Mutations in a nanobody designed against FliW

The target was the flagellar assembly factor FliW from Microbacteriaceae: MNLTFIAPPPGFDPHTVFDLTTVEGAAGLYTLEDVDGADLRLFLVAPQLFVPDYSPELTTEHFAPLGAADASDVDVFVVASIEDGAPVVNLLAPILVNPSTLSATQVILDEKDWPLRAELIRPAA

The starting nanobody, numbered sequentially along the chain: QVQLVESGGGSVQAGGSLRLSCAASGNTDSIKIMGWFRQAPGKEREGVAALNTDDGSTYYADSVKGRFTVSLDNAKNTVYLQMNSLKPEDTALYYCAAMTFDIIVISGYPEFVSYWGQGTQVTVSA

Co-folded model of the target and the binder:
């Protein structure tokens, strides 16, 4: 899926065009890579599979810039990384994707104390 | 913390075999995947083979499938890489890697490695 961010993600200036690709054999895990192949790669997680208690409250200010009329029109992803040898996800700053417009943005939530680093645990099979 | 110690590297002629071993020590209960990466001069580090310590599932890079076999001795916390039918392009510094995330297909991505060994040199002459 070729996505256009409405602004470069933090740390990725000036890049706004990325490929979101499923990781084969790993449901709910994705790569987000710059289309120019400049070794700009993030790993994203669909939180409903890995962090079932994550329920961010999205506002019109979050989703309307993506051309969405409703929070249900966007998909939510969280960035995964390794911190101190452990896999963690950033629940404070999800990435929102409108699959109909192929637009994306990263937002910072402020309605609850979502952690910047939460433990990533694979759900039981 | 976890320490990884590789052994078994060396020089061999093309068509030969080598067996690498990697012993893990320290807080090893957190390790879900053990495996191997390699880095040839002037190239990026690439995943070679890995094994999930719980379910035994494996990952192999396409370039080594059918020639390399990864195996585990759980009693010794030791992973092995049997390298057969070696080619000059297999020449590289081989690193043991351990991951605490248990999805085997990501074993090709160095970004998910939690602990690295120091590396052991494998040289395959024509």
């Amino acid at each position: 899926m070729n996505l256009t961010f409405i602004a470069p993600p933090p740390g990725f200036d000036p890049h706004t065009v990325f490929d979101l690709t499923t990781v084969e054999g790993a449901a709910g895990l994705y790569t987000l890579e710059d289309v120019d192949g400049a070794d700009l790669r993030l790993f994203l997680v669909a939180p409903q599979l890995f962090v079932p208690d994550y329920s961010p409250e999205l506002t019109t200010e979050h989703f309307a810039p993506l051309g969405a009329a409703d929070a249900s029109d966007v998909d939510v992803f969280v960035v995964a990384s390794i911190e101190d040898g452990a896999p963690v996800v950033n629940l404070l700053a999800p990435i929102l994707v409108n699959p109909s417009t192929l637009s994306a943005t990263q937002v910072i939530l402020d309605e609850k104390d979502w952690p910047l680093r939460a433990e990533l645990i694979r759900p039981a099979a | 913390q976890v320490q990884l110690v590789e052994s078994g590297g060396g020089s061999v002629q093309a068509g030969g075999s080598l067996r690498l071993s990697c012993a893990a020590s320290g807080n090893t209960d957190s390790i879900k995947i053990m495996g191997w990466f390699r880095q040839a001069p002037g190239k990026e580090r690439e995943g070679v083979a890995a094994l999930n310590t719980d379910d035994g599932s494996t990952y192999y890079a396409d370039s080594v499938k059918g020639r390399f076999t990864v195996s585990l001795d759980n009693a010794k916390n030791t992973v092995y890489l049997q390298m057969n039918s070696l080619k000059p392009e297999d020449t590289a510094l081989y690193y043991c890697a351990a991951m605490t995330f248990d999805i085997i297909v990501i074993s090709g991505y160095p970004e998910f490695v939690s602990y690295w060994g120091q590396g052991t040199q494998v040289t395959v002459s024509a």

All structures and binding changes here were computed predictions, with nothing measured at the bench.

1. The G108R variant was predicted to gain affinity over the starting design. Position 108 lies in the binder's CDR3, and neither the glycine nor the arginine kept steady contact with the target, so the contacts did not explain the gain. G108R was carried forward in the template, the best design so far and the base for the next mutation.

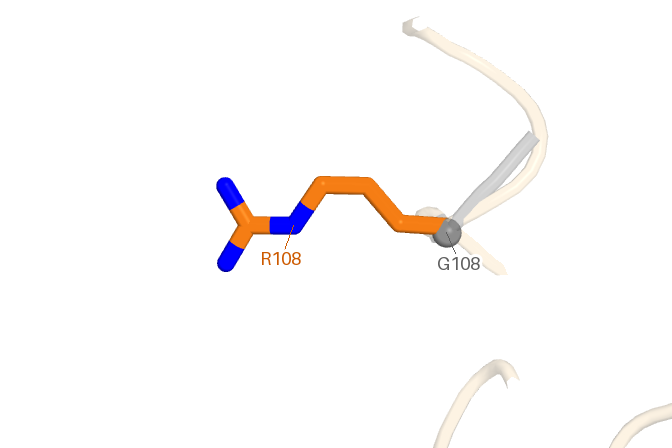
G108R, with no target residue near enough to draw; close-ups show the old side chain in gray, the new in orange and target residues in blue. These views use one predicted model apiece and draw its polar contacts as dashes; only those that persist from model to model count as bonds in the text.

2. For predicted binding, F112G was roughly neutral. The binder's F112, also in CDR3, had rested against target F43, whereas glycine only grazed F43 and I82. Elsewhere, binder V105 picked up target V23, and binder E111 packed against target R41. Those contacts may have offset the missing ring, but the template stayed as it was.

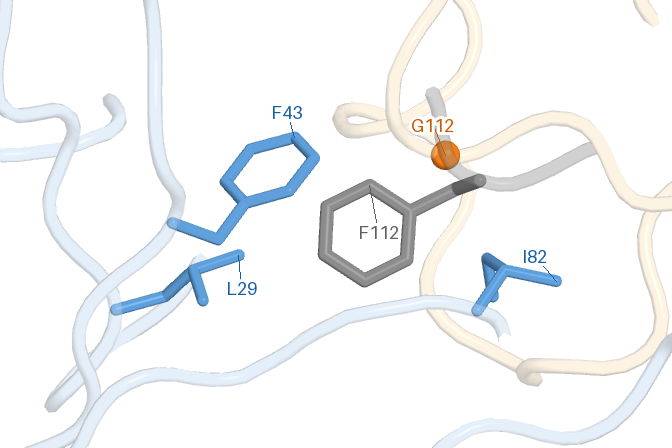
F112G beside target L29, F43 and I82.

3. With F112Y, the binder's predicted engagement was severely impaired. Where phenylalanine had lain against target F43, tyrosine left the complex without a reliable placement. Since removing the ring had been tolerated, the likely trouble was the added hydroxyl, which needs both room and a hydrogen-bond partner on this nonpolar patch.

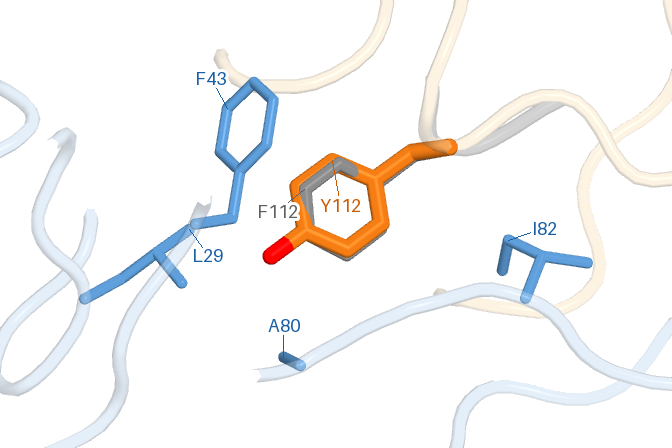
F112Y among target L29, F43, A80 and I82.

4. The predicted result of F101M was essentially no change in binding. Binder F101 in CDR3 had touched target P87, L120 and R122. Methionine kept only P87, while binder F112 gained target L29. A flexible hydrophobic side chain seemed an adequate stand-in for the ring, but the template retained phenylalanine.

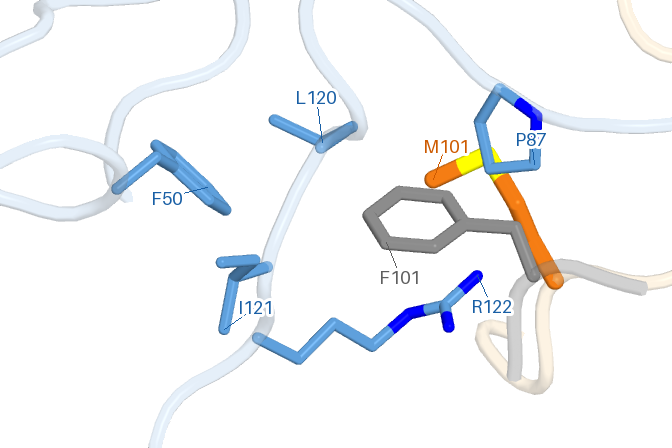
F101M near target F50, P87, L120 and R122.

5. The modelled effect of T100S on binding was neutral. Threonine and serine at this CDR3 position both hydrogen-bonded to the backbone of G85, in a target loop. The threonine methyl therefore appeared dispensable, and the template went unchanged.

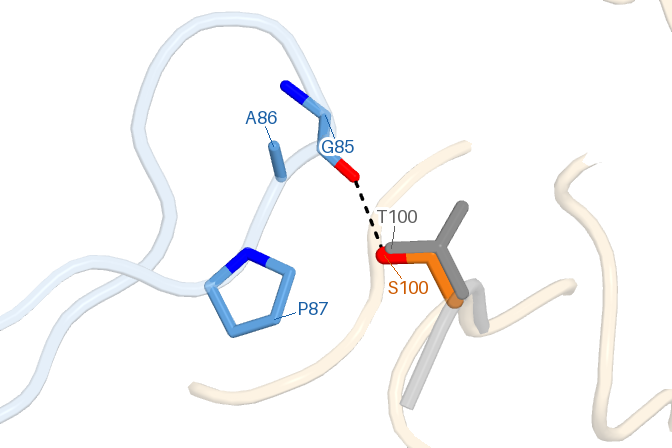
T100S next to target G85, A86 and P87.

6. The E111Y variant was predicted to lose much of the template's affinity. Binder E111 in CDR3 had formed a salt bridge with R41 and leaned on F43, both on target strand. With tyrosine, no dependable binding pose emerged. An aromatic ring can sit against an arginine, but it cannot balance the charge, which was probably what mattered.

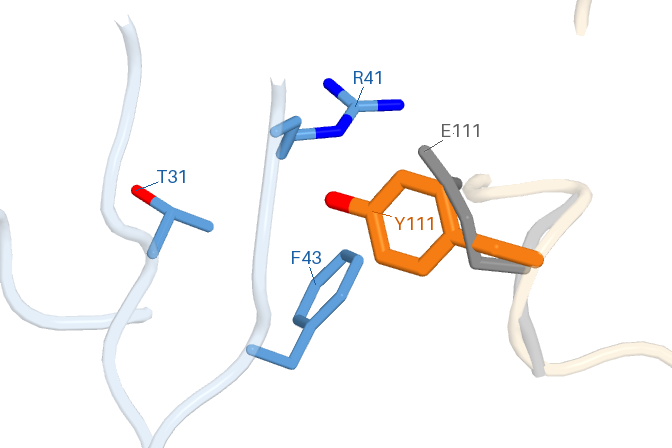
E111Y laid onto the earlier design's pose, with target T31, R41 and F43.

7. For predicted binding, S114F was strongly detrimental. The binder's S114 in CDR3 had nestled against target G85 and hydrogen-bonded to its backbone, while the phenylalanine variant could not be placed with confidence. Glycine lets a partner come very close to the main chain, and a bulky ring plausibly prevented that approach.

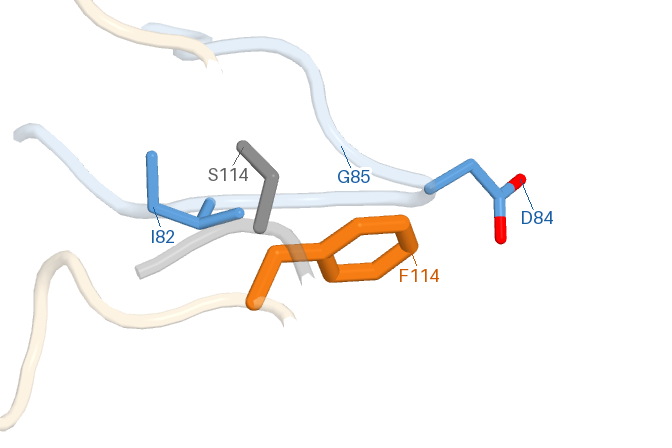
S114F by target I82, D84 and G85.

8. Once the binder took on F101K, its expected engagement was badly weakened. The phenylalanine's packing against target P87, L120 and R122 gave way to an uncertain pose. Methionine had been tolerated here and is similarly long and flexible, so the likely problem was putting a charge against nonpolar residues.

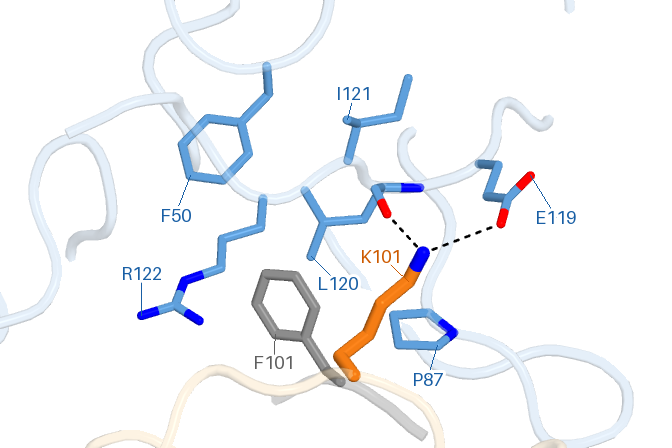
F101K with target F50, P87, L120 and R122.

9. Making D102G resulted in no real change in predicted binding. Binder D102 in CDR3 had packed against target R122 and formed a salt bridge with it, whereas glycine hardly reached it. This ion pair apparently contributed little, as is common when water can compete for both charges. The template kept the aspartate.

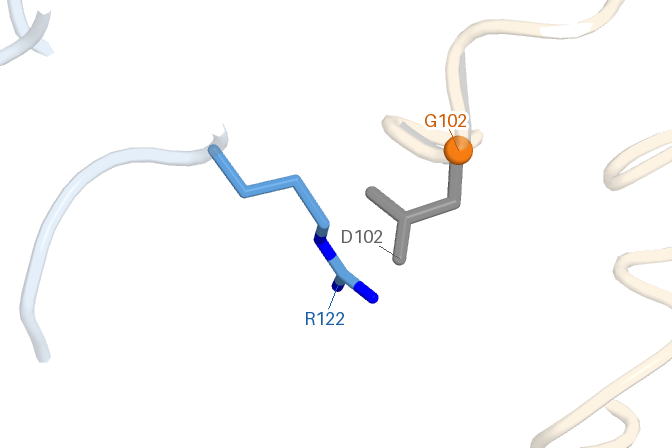
D102G opposite target R122.

10. The computed effect of S114D on binding was sharply negative. Serine's hydrogen bond and close fit at target G85 were replaced by a complex with no well-defined arrangement. Aspartate is far smaller than phenylalanine, so even modest extra size, or a charge pressed against the target's backbone, seemed to be too much.

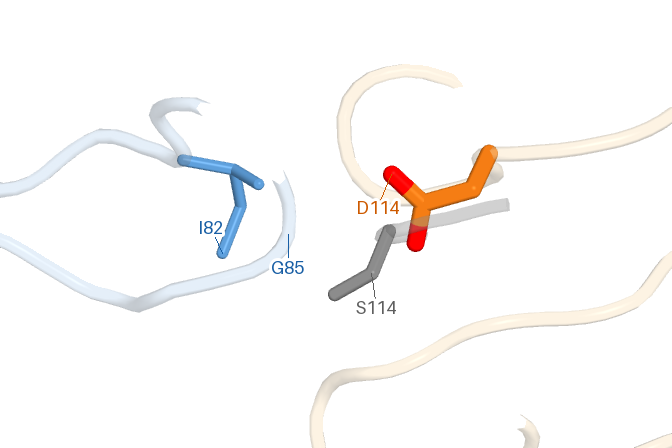
S114D alongside target I82 and G85.

11. The F101D variant was expected to bind far more weakly than the template. Phenylalanine had covered target P87, L120 and R122, but aspartate yielded no trustworthy pose, despite the possibility of pairing with that arginine. With both charge signs now disfavored, the site appeared to need a hydrophobic side chain.

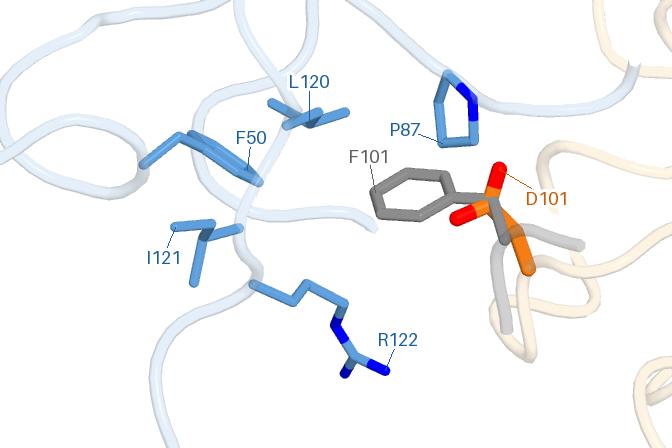
F101D near target P87, L120 and R122.

12. For modelled binding, I103W was about neutral. Binder I103 in CDR3 had contacted target A26 and R122, and tryptophan kept both while also reaching L29 and F50. The wider footprint did not translate into a predicted gain, for reasons the contacts did not reveal, and isoleucine stayed in the template.

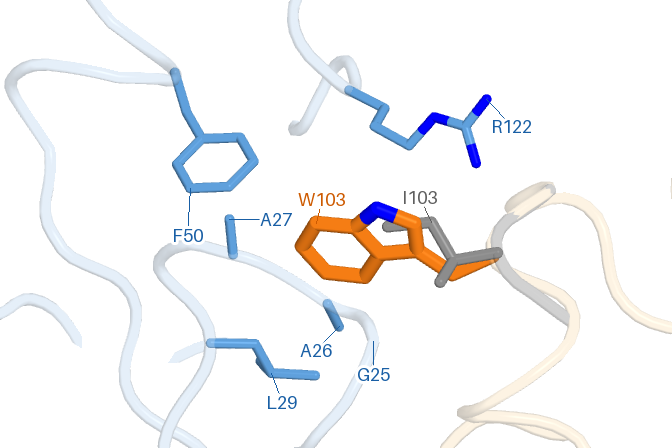
I103W among target A26, L29, F50 and R122.

13. With E111L in the binder, predicted engagement fell steeply. The glutamate's salt bridge to target R41 and packing on F43 were gone, and no convincing pose took their place. Leucine could in principle have suited F43, so this result, together with E111Y, pointed to the negative charge as the important feature.

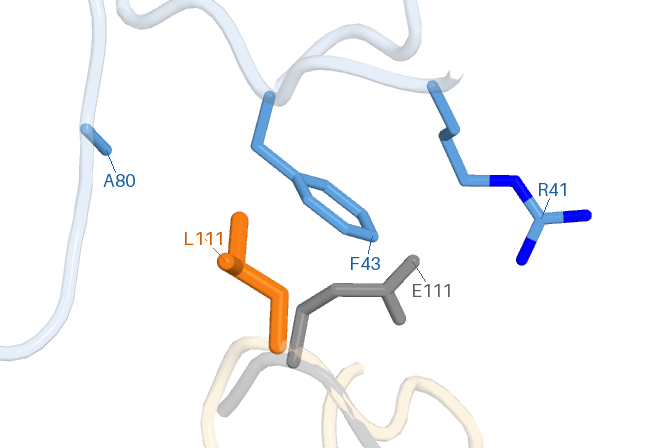
E111L with target R41, F43 and A80.

14. The result of F101W was an improvement in predicted binding. Like phenylalanine, tryptophan lay against target P87 and L120, but it traded R122 for F50, a helical residue of the target. The larger ring system presumably filled this hydrophobic site more fully, consistent with methionine being tolerated and charges being disfavored. F101W joined G108R in the template.

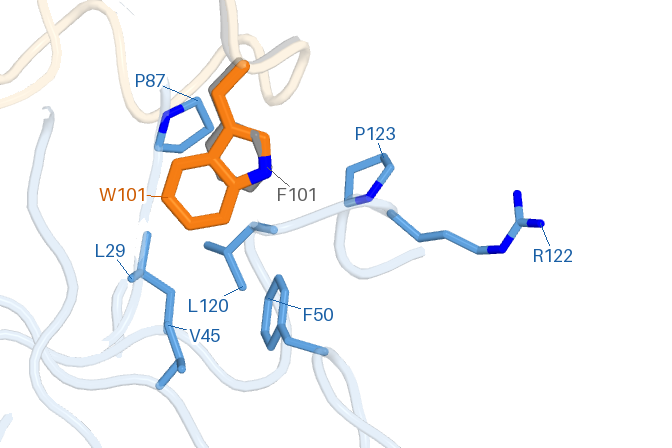
F101W surrounded by target L29, V45, F50, P87 and L120.

15. The predicted effect of F112L on binding was strongly positive. In the updated template, binder F112 touched target F43 and I82. Leucine touched the same pair, while binder W101 gained target V45. A smaller nonpolar side chain may have let the loop settle more snugly, retaining packing that glycine largely gave up and avoiding tyrosine's bulk and hydroxyl. Leucine was tried only alongside W101, so its benefit may have depended on that residue. F112L was carried forward.

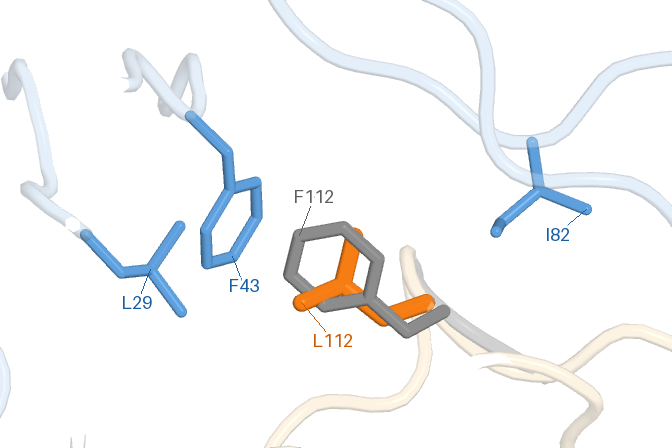
F112L against target L29, F43 and I82.

16. The P110I variant was predicted to lose affinity. Binder P110 in CDR3 had only brushed target R41, and isoleucine made no lasting contact, which hardly accounted for the drop. Proline restricts the backbone, so it may have helped position the neighboring binder residues Y109 and E111. It remained in the template.

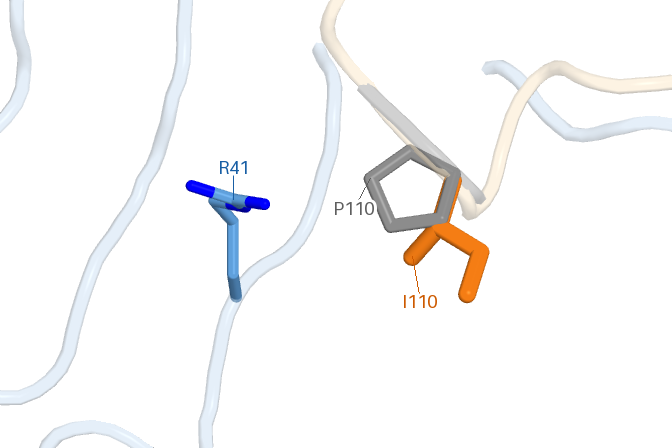
P110I close to target R41.

17. For expected binding, S114E was highly detrimental. Glutamate packed against target I82, G85 and P87 but lacked serine's hydrogen bond to the G85 backbone. The binder also lost the T100 hydrogen bond to that backbone, the W101 contact with target A80 and the Y109 contact with target V23. The longer, charged side chain seemed to push the interface out of place, in keeping with the other larger replacements at 114.

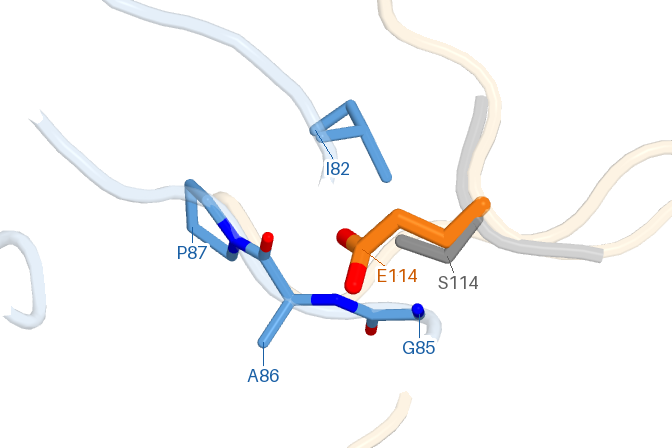
S114E beside target I82, G85, A86 and P87.

The best design overall was G108R+F101W+F112L, which had a confidently modelled interface and was predicted to bind far better than the starting nanobody: QVQLVESGGGSVQAGGSLRLSCAASGNTDSIKIMGWFRQAPGKEREGVAALNTDDGSTYYADSVKGRFTVSLDNAKNTVYLQMNSLKPEDTALYYCAAMTWDIIVISRYPELVSYWGQGTQVTVSA

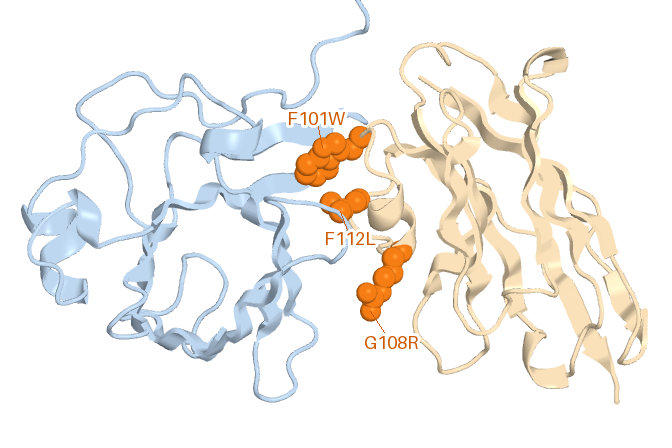
The whole final complex, with the target in pale blue, the binder in pale orange and the side chains that differ from the start as orange spheres.

Taken together, the predictions favored a CDR3 that combined hydrophobic packing with a few specific polar anchors. Binder position 101 did best with a large hydrophobic side chain, and the final tryptophan contacted target L29, V45, F50, A80, P87 and L120. Position 112 did best with a medium aliphatic one, leucine, against target F43 and I82. Binder Y109, never mutated, covered target V23, T31, R41 and F43, while binder I103 lay on target A26 and F50, and binder V105 on target G25.

For the anchors, the predictions favored an acidic residue at binder position 111 to pair with target R41, and small hydroxyl-bearing residues at the target's G85 backbone: serine at 114 and threonine or serine at 100. Arginine at 108 and proline at 110 were also preferred, despite little or no direct contact, whereas the salt bridge from binder D102 looked optional. The changes to avoid were a charge at 101, tyrosine at 112, an uncharged hydrophobic replacement at 111, and a larger or acidic side chain at 114.